Q: The target is a four helix bundle protein from the Terrabacteria group.

Target sequence: MNEDQLKERTKQLAIKSIQVVQDLPSDSTVQVLGRQLVRSATSVGANYRAACRARSGPEMLAKLGLVVEEADESQYWLELLAEVLNDRSDDFAPLHREFNEIVAICVASRKSLHRRLSETRGERE

Starting minibinder sequence: MTLSELFEEFFAELMEAMREYREELERRGIPDFFDPREAERYLAPVSERFEERLDEFLRRQRRRQ

Predicted structure:
């Protein structure tokens, strides 16, 4: 039943990020930050899906690395938005927290995968 | 069990551990807080179990070949 909850969760996070951006003021600087957030937030889910289809351990590690990078970048855009729109920090904090969790999960998984693949690779050769 | 199924279980368990961390933060009254070092304490046991299972899976696969 839980085929891949993280795939769905990253999709929903992207959707929520898009929705927050749609409600941003029309100020040009704010809109630039919003565009950056949408790009990075949607890339998180896209790269996670690619990691799930990876053909090799090294490919999976690389795709999970991209997930981490895009999630961290998304947090940066949210931090900037919260500073610029300090009366709306409650809109950004839950998203920031979600990206934190994605980063933590993916960092842990990359660490374990890298460690075991390095060991297995040496033994196979 | 396939290698893909093993990784799916791993991610599901990491997510459950992170849910436990979230619940702890709520009990402390700081639900929006996040400390990577605290999070790792919840994730590490899951990672250790996964590494053991992956080692066993790989050993069985080699013996069958």
């Amino acid at each position: 039943m839980n085929e891949d909850q993280l795939k769905e969760r990253t999709k929903q996070l992207a959707i929520k990020s898009i929705q927050v951006v749609q409600d941003l003021p029309s100020d040009s600087t704010v809109q630039v930050l919003g565009r950056q957030l949408v790009r990075s937030a949607t890339s998180v889910g896209a790269n996670y899906r690619a990691a799930c289809r990876a053909r090799s351990g090294p490919e999976m590690l690389a795709k999970l690395g991209l997930v981490v990078e895009e999630a961290d970048e998304s947090q940066y855009w949210l931090e900037l938005l919260a500073e610029v729109l300090n009366d709306r920090s409650d809109d950004f904090a839950p998203l920031h927290r979600e990206f934190n969790e994605i980063v933590a999960i993916c960092v842990a998984s990359r660490k374990s995968l890298h460690r075991r693949l390095s060991e297995t690779r040496g033994e196979r050769e | 069990m396939t290698l893909s199924e093993l990784f799916e279980e791993f991610f599901a368990e990491l997510m459950e551990a992170m849910r436990e961390y979230r619940e702890e933060l709520e009990r402390r009254g700081i639900p929006d807080f996040f400390d990577p070092r605290e999070a790792e304490r919840y994730l590490a046991p899951v990672s250790e179990r996964f590494e053991e299972r992956l080692d066993e899976f790989l050993r069985r696969q080699r013996r069958r070949q």

A: All structures and binding outcomes discussed here are computed predictions, not measurements.

Q: The first step is L54->Y, in the binder's second helix, where leucine rests against target R116. How does it change affinity for the target?

A: It is predicted to raise it greatly, and this design becomes the running best. Tyrosine keeps R116 and also reaches target L113, so the larger ring probably covers more of that helix. Elsewhere, binder L3 meets target S56, binder D32 forms a salt bridge with target R97, and binder S47 hydrogen bonds to target S112.

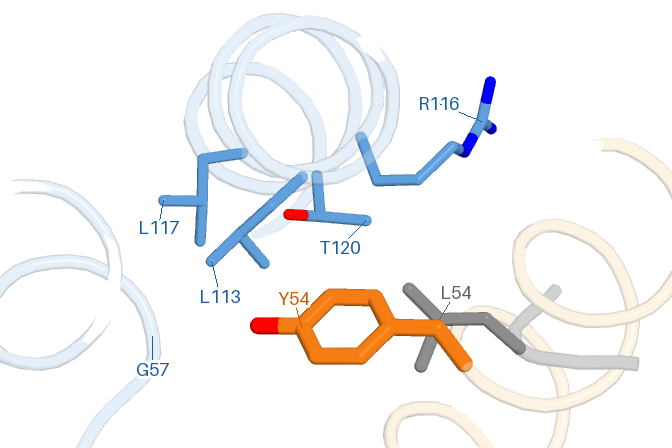
L54->Y beside target L113 and R116, with the old side chain gray, the new one orange and target residues blue. Only one of the repeated predictions is pictured each time, with dashes for its possible hydrogen bonds; only those that persist from model to model count as bonds in the text.

Q: With Y54 carried forward, would M15->L be a gain or a loss? This first-helix methionine lies against target Q5 and L6.

A: Neither, by the prediction, so the running best stands. Leucine holds both contacts and adds target I105, apparently serving about as well as methionine.

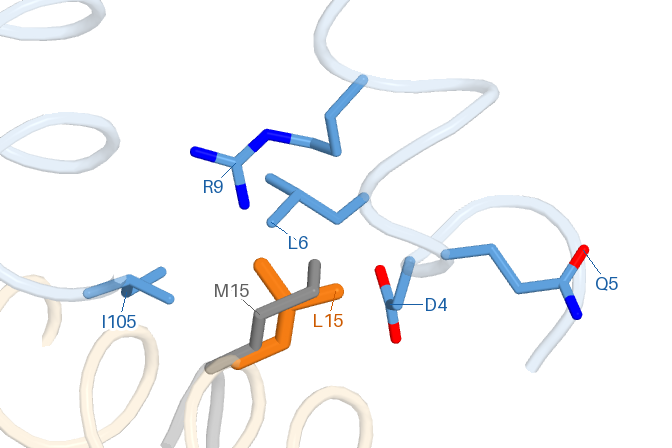
M15->L with target Q5, L6 and I105.

Q: Near the start of the first helix, binder L3 touches target S56. What's the verdict on L3->S?

A: Indifferent: no real change in binding is expected, and L3 stays. Serine has no lasting contact with the target, which suggests that the leucine's contact is worth little.

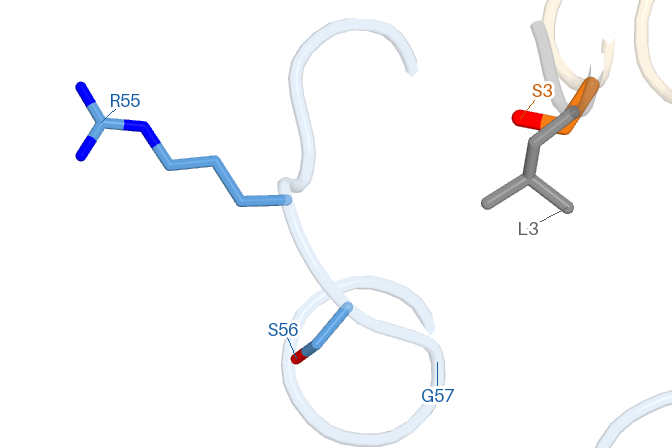
L3->S near target R55, S56 and G57.

Q: Binder E51, in the second helix, hydrogen bonds to target S112 and forms salt bridges with R115 and R116. How does E51->Q change affinity?

A: Predicted affinity falls sharply. Glutamine only grazes target S112 and R115, and binder S47 and F50 lose their contacts with S112. Glutamine is about the size of glutamate but neutral, so the missing charge beside two arginines is the likely cause.

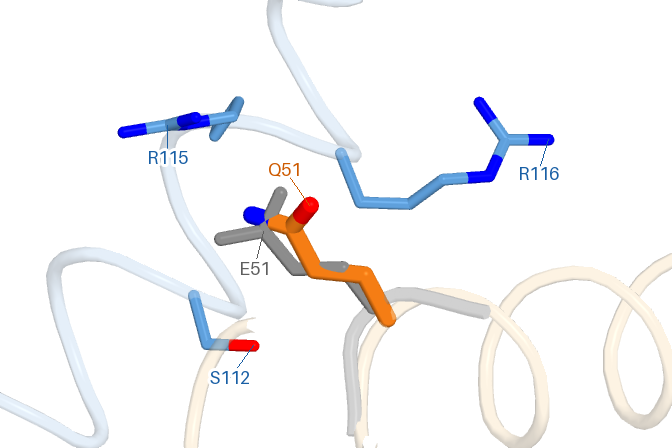
E51->Q with target S112, R115 and R116.

Q: Back at binder M15, next to target Q5 and L6, would M15->P be a gain or a loss?

A: A large predicted loss. The binder can no longer be placed reliably on the target, so there are no new contacts to describe. Proline lacks the backbone hydrogen that a helix uses for bonding, and it probably distorts the first helix.

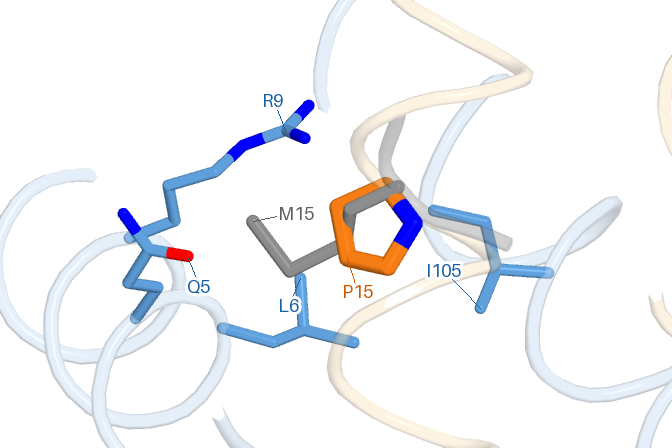
M15->P near target Q5, L6, R9 and I105.

Q: What's the verdict on S47->D? This second-helix serine hydrogen bonds to target S112.

A: Unfavorable: much weaker modelled binding. Aspartate presses against target A108 and S112 without that hydrogen bond, and binder F50 comes off S112. The spot may be too confined for a larger, charged group.

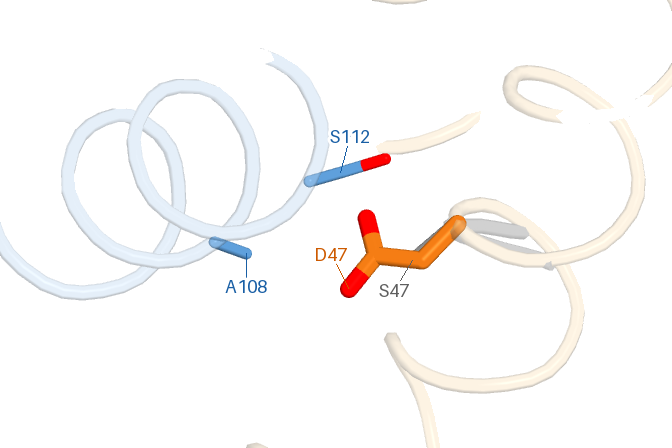
S47->D beside target A108 and S112.

Q: Binder F10, in the first helix, leans on target S109. What does F10->M do to affinity?

A: It is expected to leave it about the same, so the mutation is not kept. Methionine still meets S109. Binder F50 and E51 give up packing and a hydrogen bond, respectively, at target S112, while binder S47 gains a bond to the backbone of target A108. The aromatic ring seems dispensable.

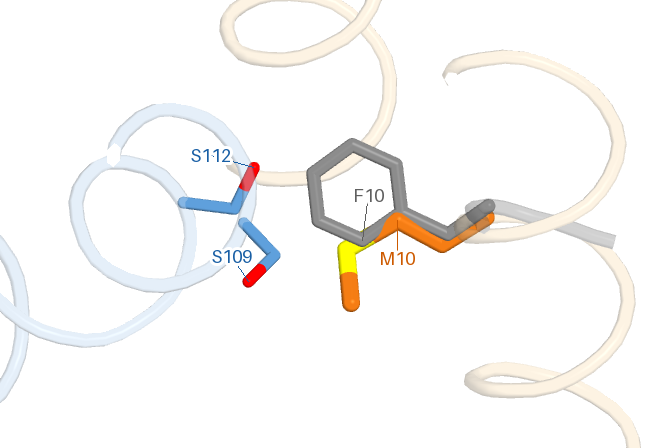
F10->M with target S109 and S112.

Q: In the second helix, binder L43 covers target A104 and A108. Would L43->V be a gain or a loss?

A: A loss in predicted binding. Valine retains only A108. Alanines project very little from the target helix, so it probably takes leucine's reach to cover both.

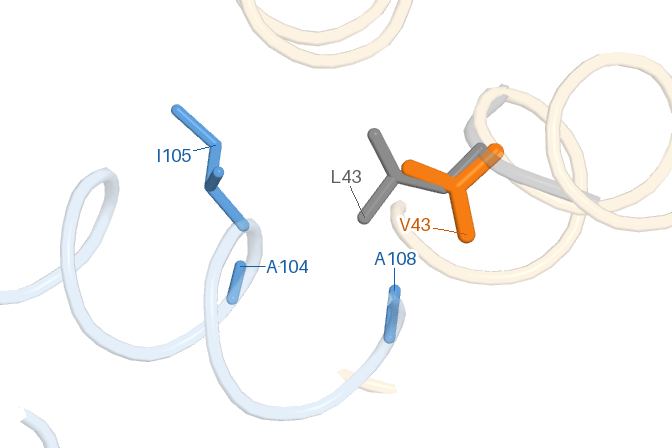
L43->V facing target A104, I105 and A108.

Q: Binder E8, in the first helix, just brushes target N2. What's the verdict on E8->F?

A: Indifferent: computed binding hardly moves, and E8 stays. The ring settles against target D4, while binder M18 loses target I105 and binder D32 loses its salt bridge. A hydrophobic group seems to have little to gain at this polar end of the target.

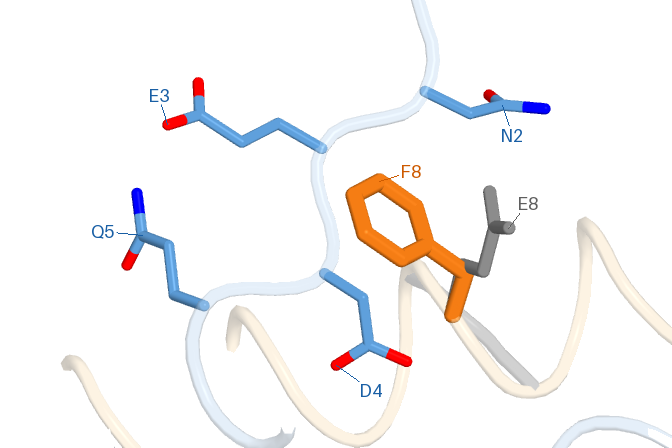
E8->F near target N2, E3, D4 and Q5.

Q: How does E51->I change affinity, given the binder glutamate's ties to target S112, R115 and R116?

A: It is predicted to lower it greatly. Isoleucine lies against S112 and R116 but can form neither the salt bridges nor the hydrogen bond. Both a polar and a hydrophobic neutral replacement fare badly, which points to the negative charge as what counts.

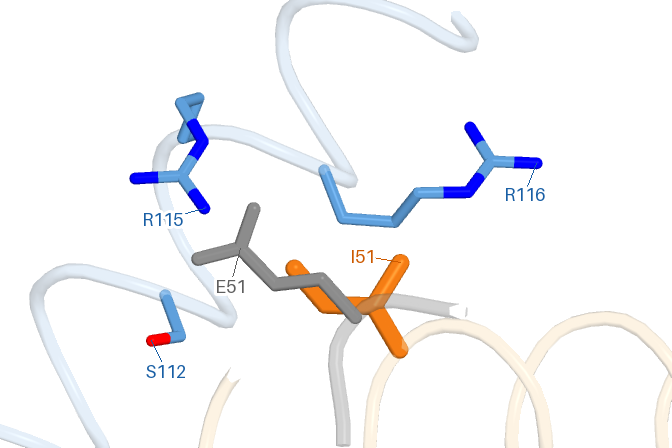
E51->I with target S112, R115 and R116.

Q: One helical turn along, binder D55 also forms a salt bridge with target R116. Is D55->R a gain or a loss?

A: A loss, according to the model. The mutation puts a positive charge close to R116, presumably turning attraction into repulsion.

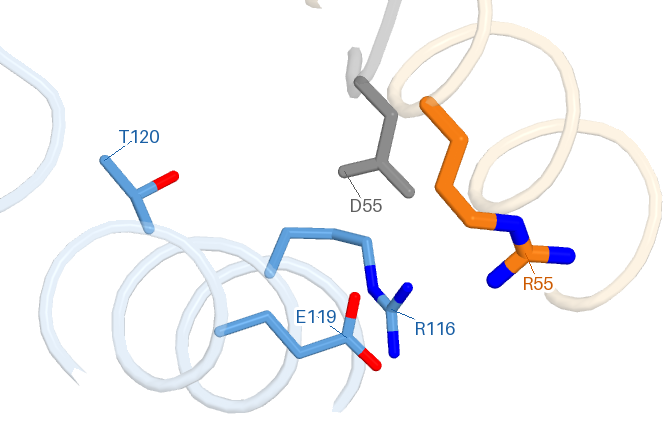
D55->R near target R116, E119 and T120.

Q: Binder R22, in the first helix, forms salt bridges with target E98 and E101 but also sits near target R9. What's the verdict on R22->E?

A: Unfavorable: binding is expected to be far weaker. Glutamate pairs with R9, but it gives up both original bridges and sits against the negative E101. The target's acids appear to matter more here than its arginine.

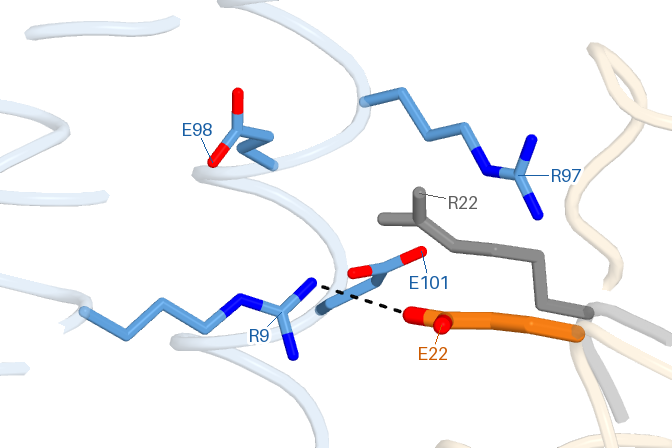
R22->E among target R9, R97, E98 and E101.

Q: Midway along the first helix, binder L14 nestles against target I105 and S109. How does L14->I affect affinity?

A: The prediction is a steep drop, with no dependable bound arrangement, so contacts cannot explain it. Isoleucine has the same atoms as leucine but branches closer to the backbone, which may suit both the helix and this surface less well.

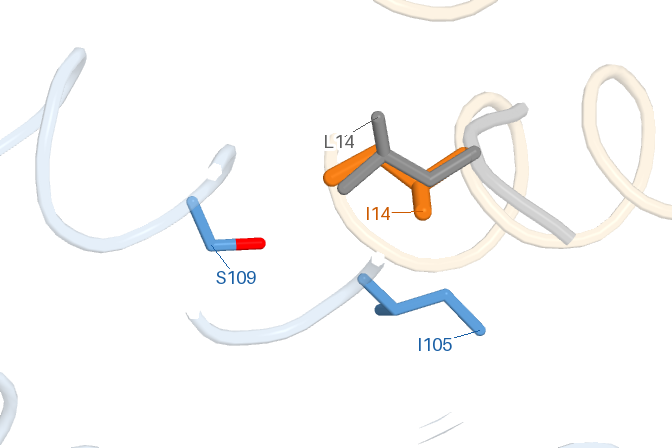
L14->I beside target I105 and S109.

Q: Would R22->Y be a gain or a loss? It replaces the binder arginine that pairs with target E98 and E101.

A: A large loss in modelled binding. Tyrosine rests on target R97 and E101 with no salt bridges, and binder F34 loses contact with E101. Together with the glutamate result, this suggests that the position needs a positive charge.

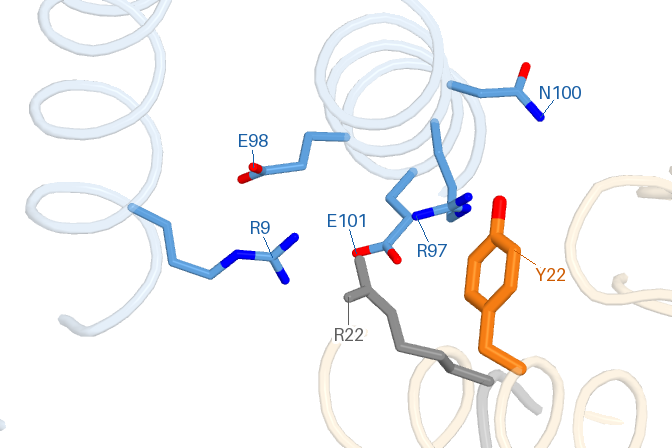
R22->Y with target R97, E98 and E101.

Q: What's the verdict on S47->V, at the binder serine that hydrogen bonds to target S112?

A: Unfavorable: weaker predicted binding, though less severely than with aspartate. Valine only skims target A108, S112 and R115, while binder L43 loses A108 and binder F50 loses S112. A small, uncharged hydrogen bonder probably lets this helix sit closest.

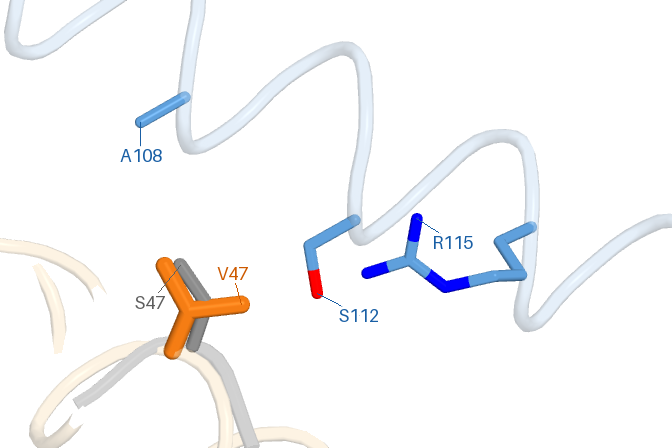
S47->V near target A108, S112 and R115.

Q: How does M15->T change affinity, where the binder's methionine meets target Q5 and L6?

A: Predicted affinity is about unchanged, and M15 stays. Threonine makes only glancing contact with target Q5, L6, R9 and I105. Since leucine is tolerated too, the side chain seems to matter little, and the proline penalty more likely comes from the backbone.

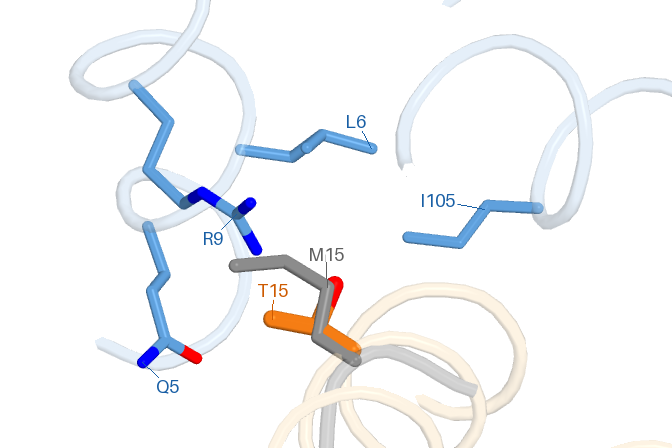
M15->T with target Q5, L6, R9 and I105.

Q: Would F10->Q be a gain or a loss, at the binder ring that lies on target S109?

A: A predicted gain, and Q10 joins Y54 in the running best. Glutamine stays against S109 and hydrogen bonds to both target S109 and S112. Binder S47 and E51 lose their hydrogen bonds to S112, with S47 bonding to the backbone of target A108 instead, and the salt bridge from binder D32 goes. Methionine makes no difference here, so the benefit probably comes from matching an amide to two serine hydroxyls.

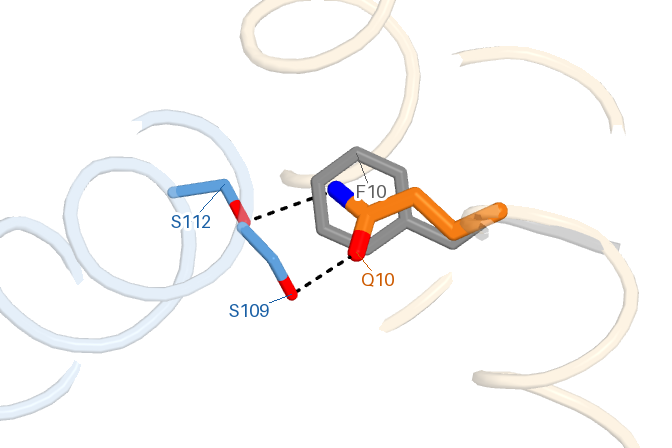
F10->Q beside target S109 and S112.

Q: In that design, D32 in the binder's loop makes only faint contact with target R97. What's the verdict on D32->N?

A: Indifferent: no real change in computed binding, so D32 stays. Asparagine touches target A93, and binder F34 picks up target A104. The charge at this loop position appears to add little.

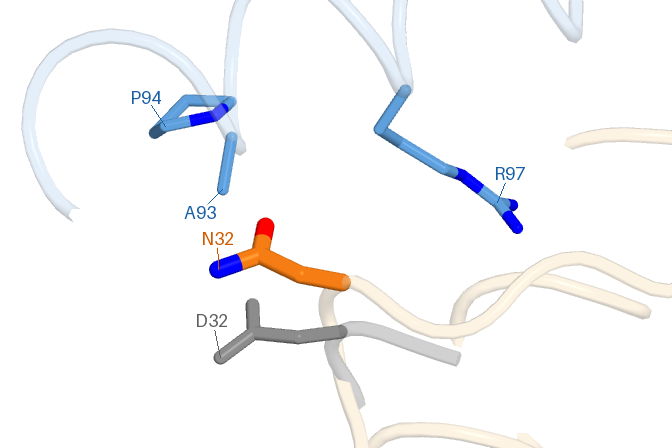
D32->N near target A93, P94 and R97.

Q: Which design comes out best overall?

A: The one carrying L54->Y/F10->Q. It is predicted to bind far better than the starting design, and its interface is modelled with confidence.

Final sequence: MTLSELFEEQFAELMEAMREYREELERRGIPDFFDPREAERYLAPVSERFEERYDEFLRRQRRRQ

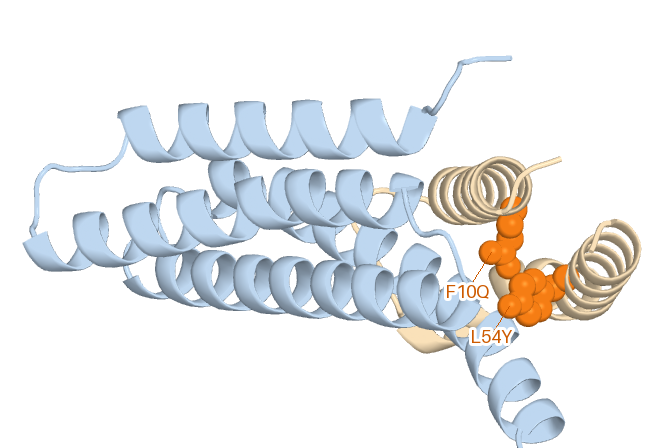
The whole final complex, with the target pale blue, the binder pale orange and the side chains from L54->Y/F10->Q as orange spheres.

Q: What does this target want from a binder?

A: The predictions favor a hydrophobic center with matched charges on either side. In the center, leucine is preferred at binder position 14, against target I105 and S109, and at 43, across target A104 and A108. Binder F7 and F11 add packing on target residues including M60, Y48 and L64, though no step tests them. At position 54, a tyrosine spanning target L113 and R116 does much better than leucine.

Around target S109 and S112, the predictions favor neutral hydrogen bonders: glutamine at binder position 10 and a small serine at 47. They also favor acidic side chains at 51 and 55, facing target R115 and R116, and a positive one at 22, facing target E101.

The changes to avoid, on these predictions, are removing or reversing those charges, enlarging binder S47, swapping binder L14 or L43 for a side chain that branches next to the backbone, and putting proline in the middle of the first helix. Apart from that proline, binder positions 3, 8, 15 and 32 accept the mutations tried with little expected effect on binding.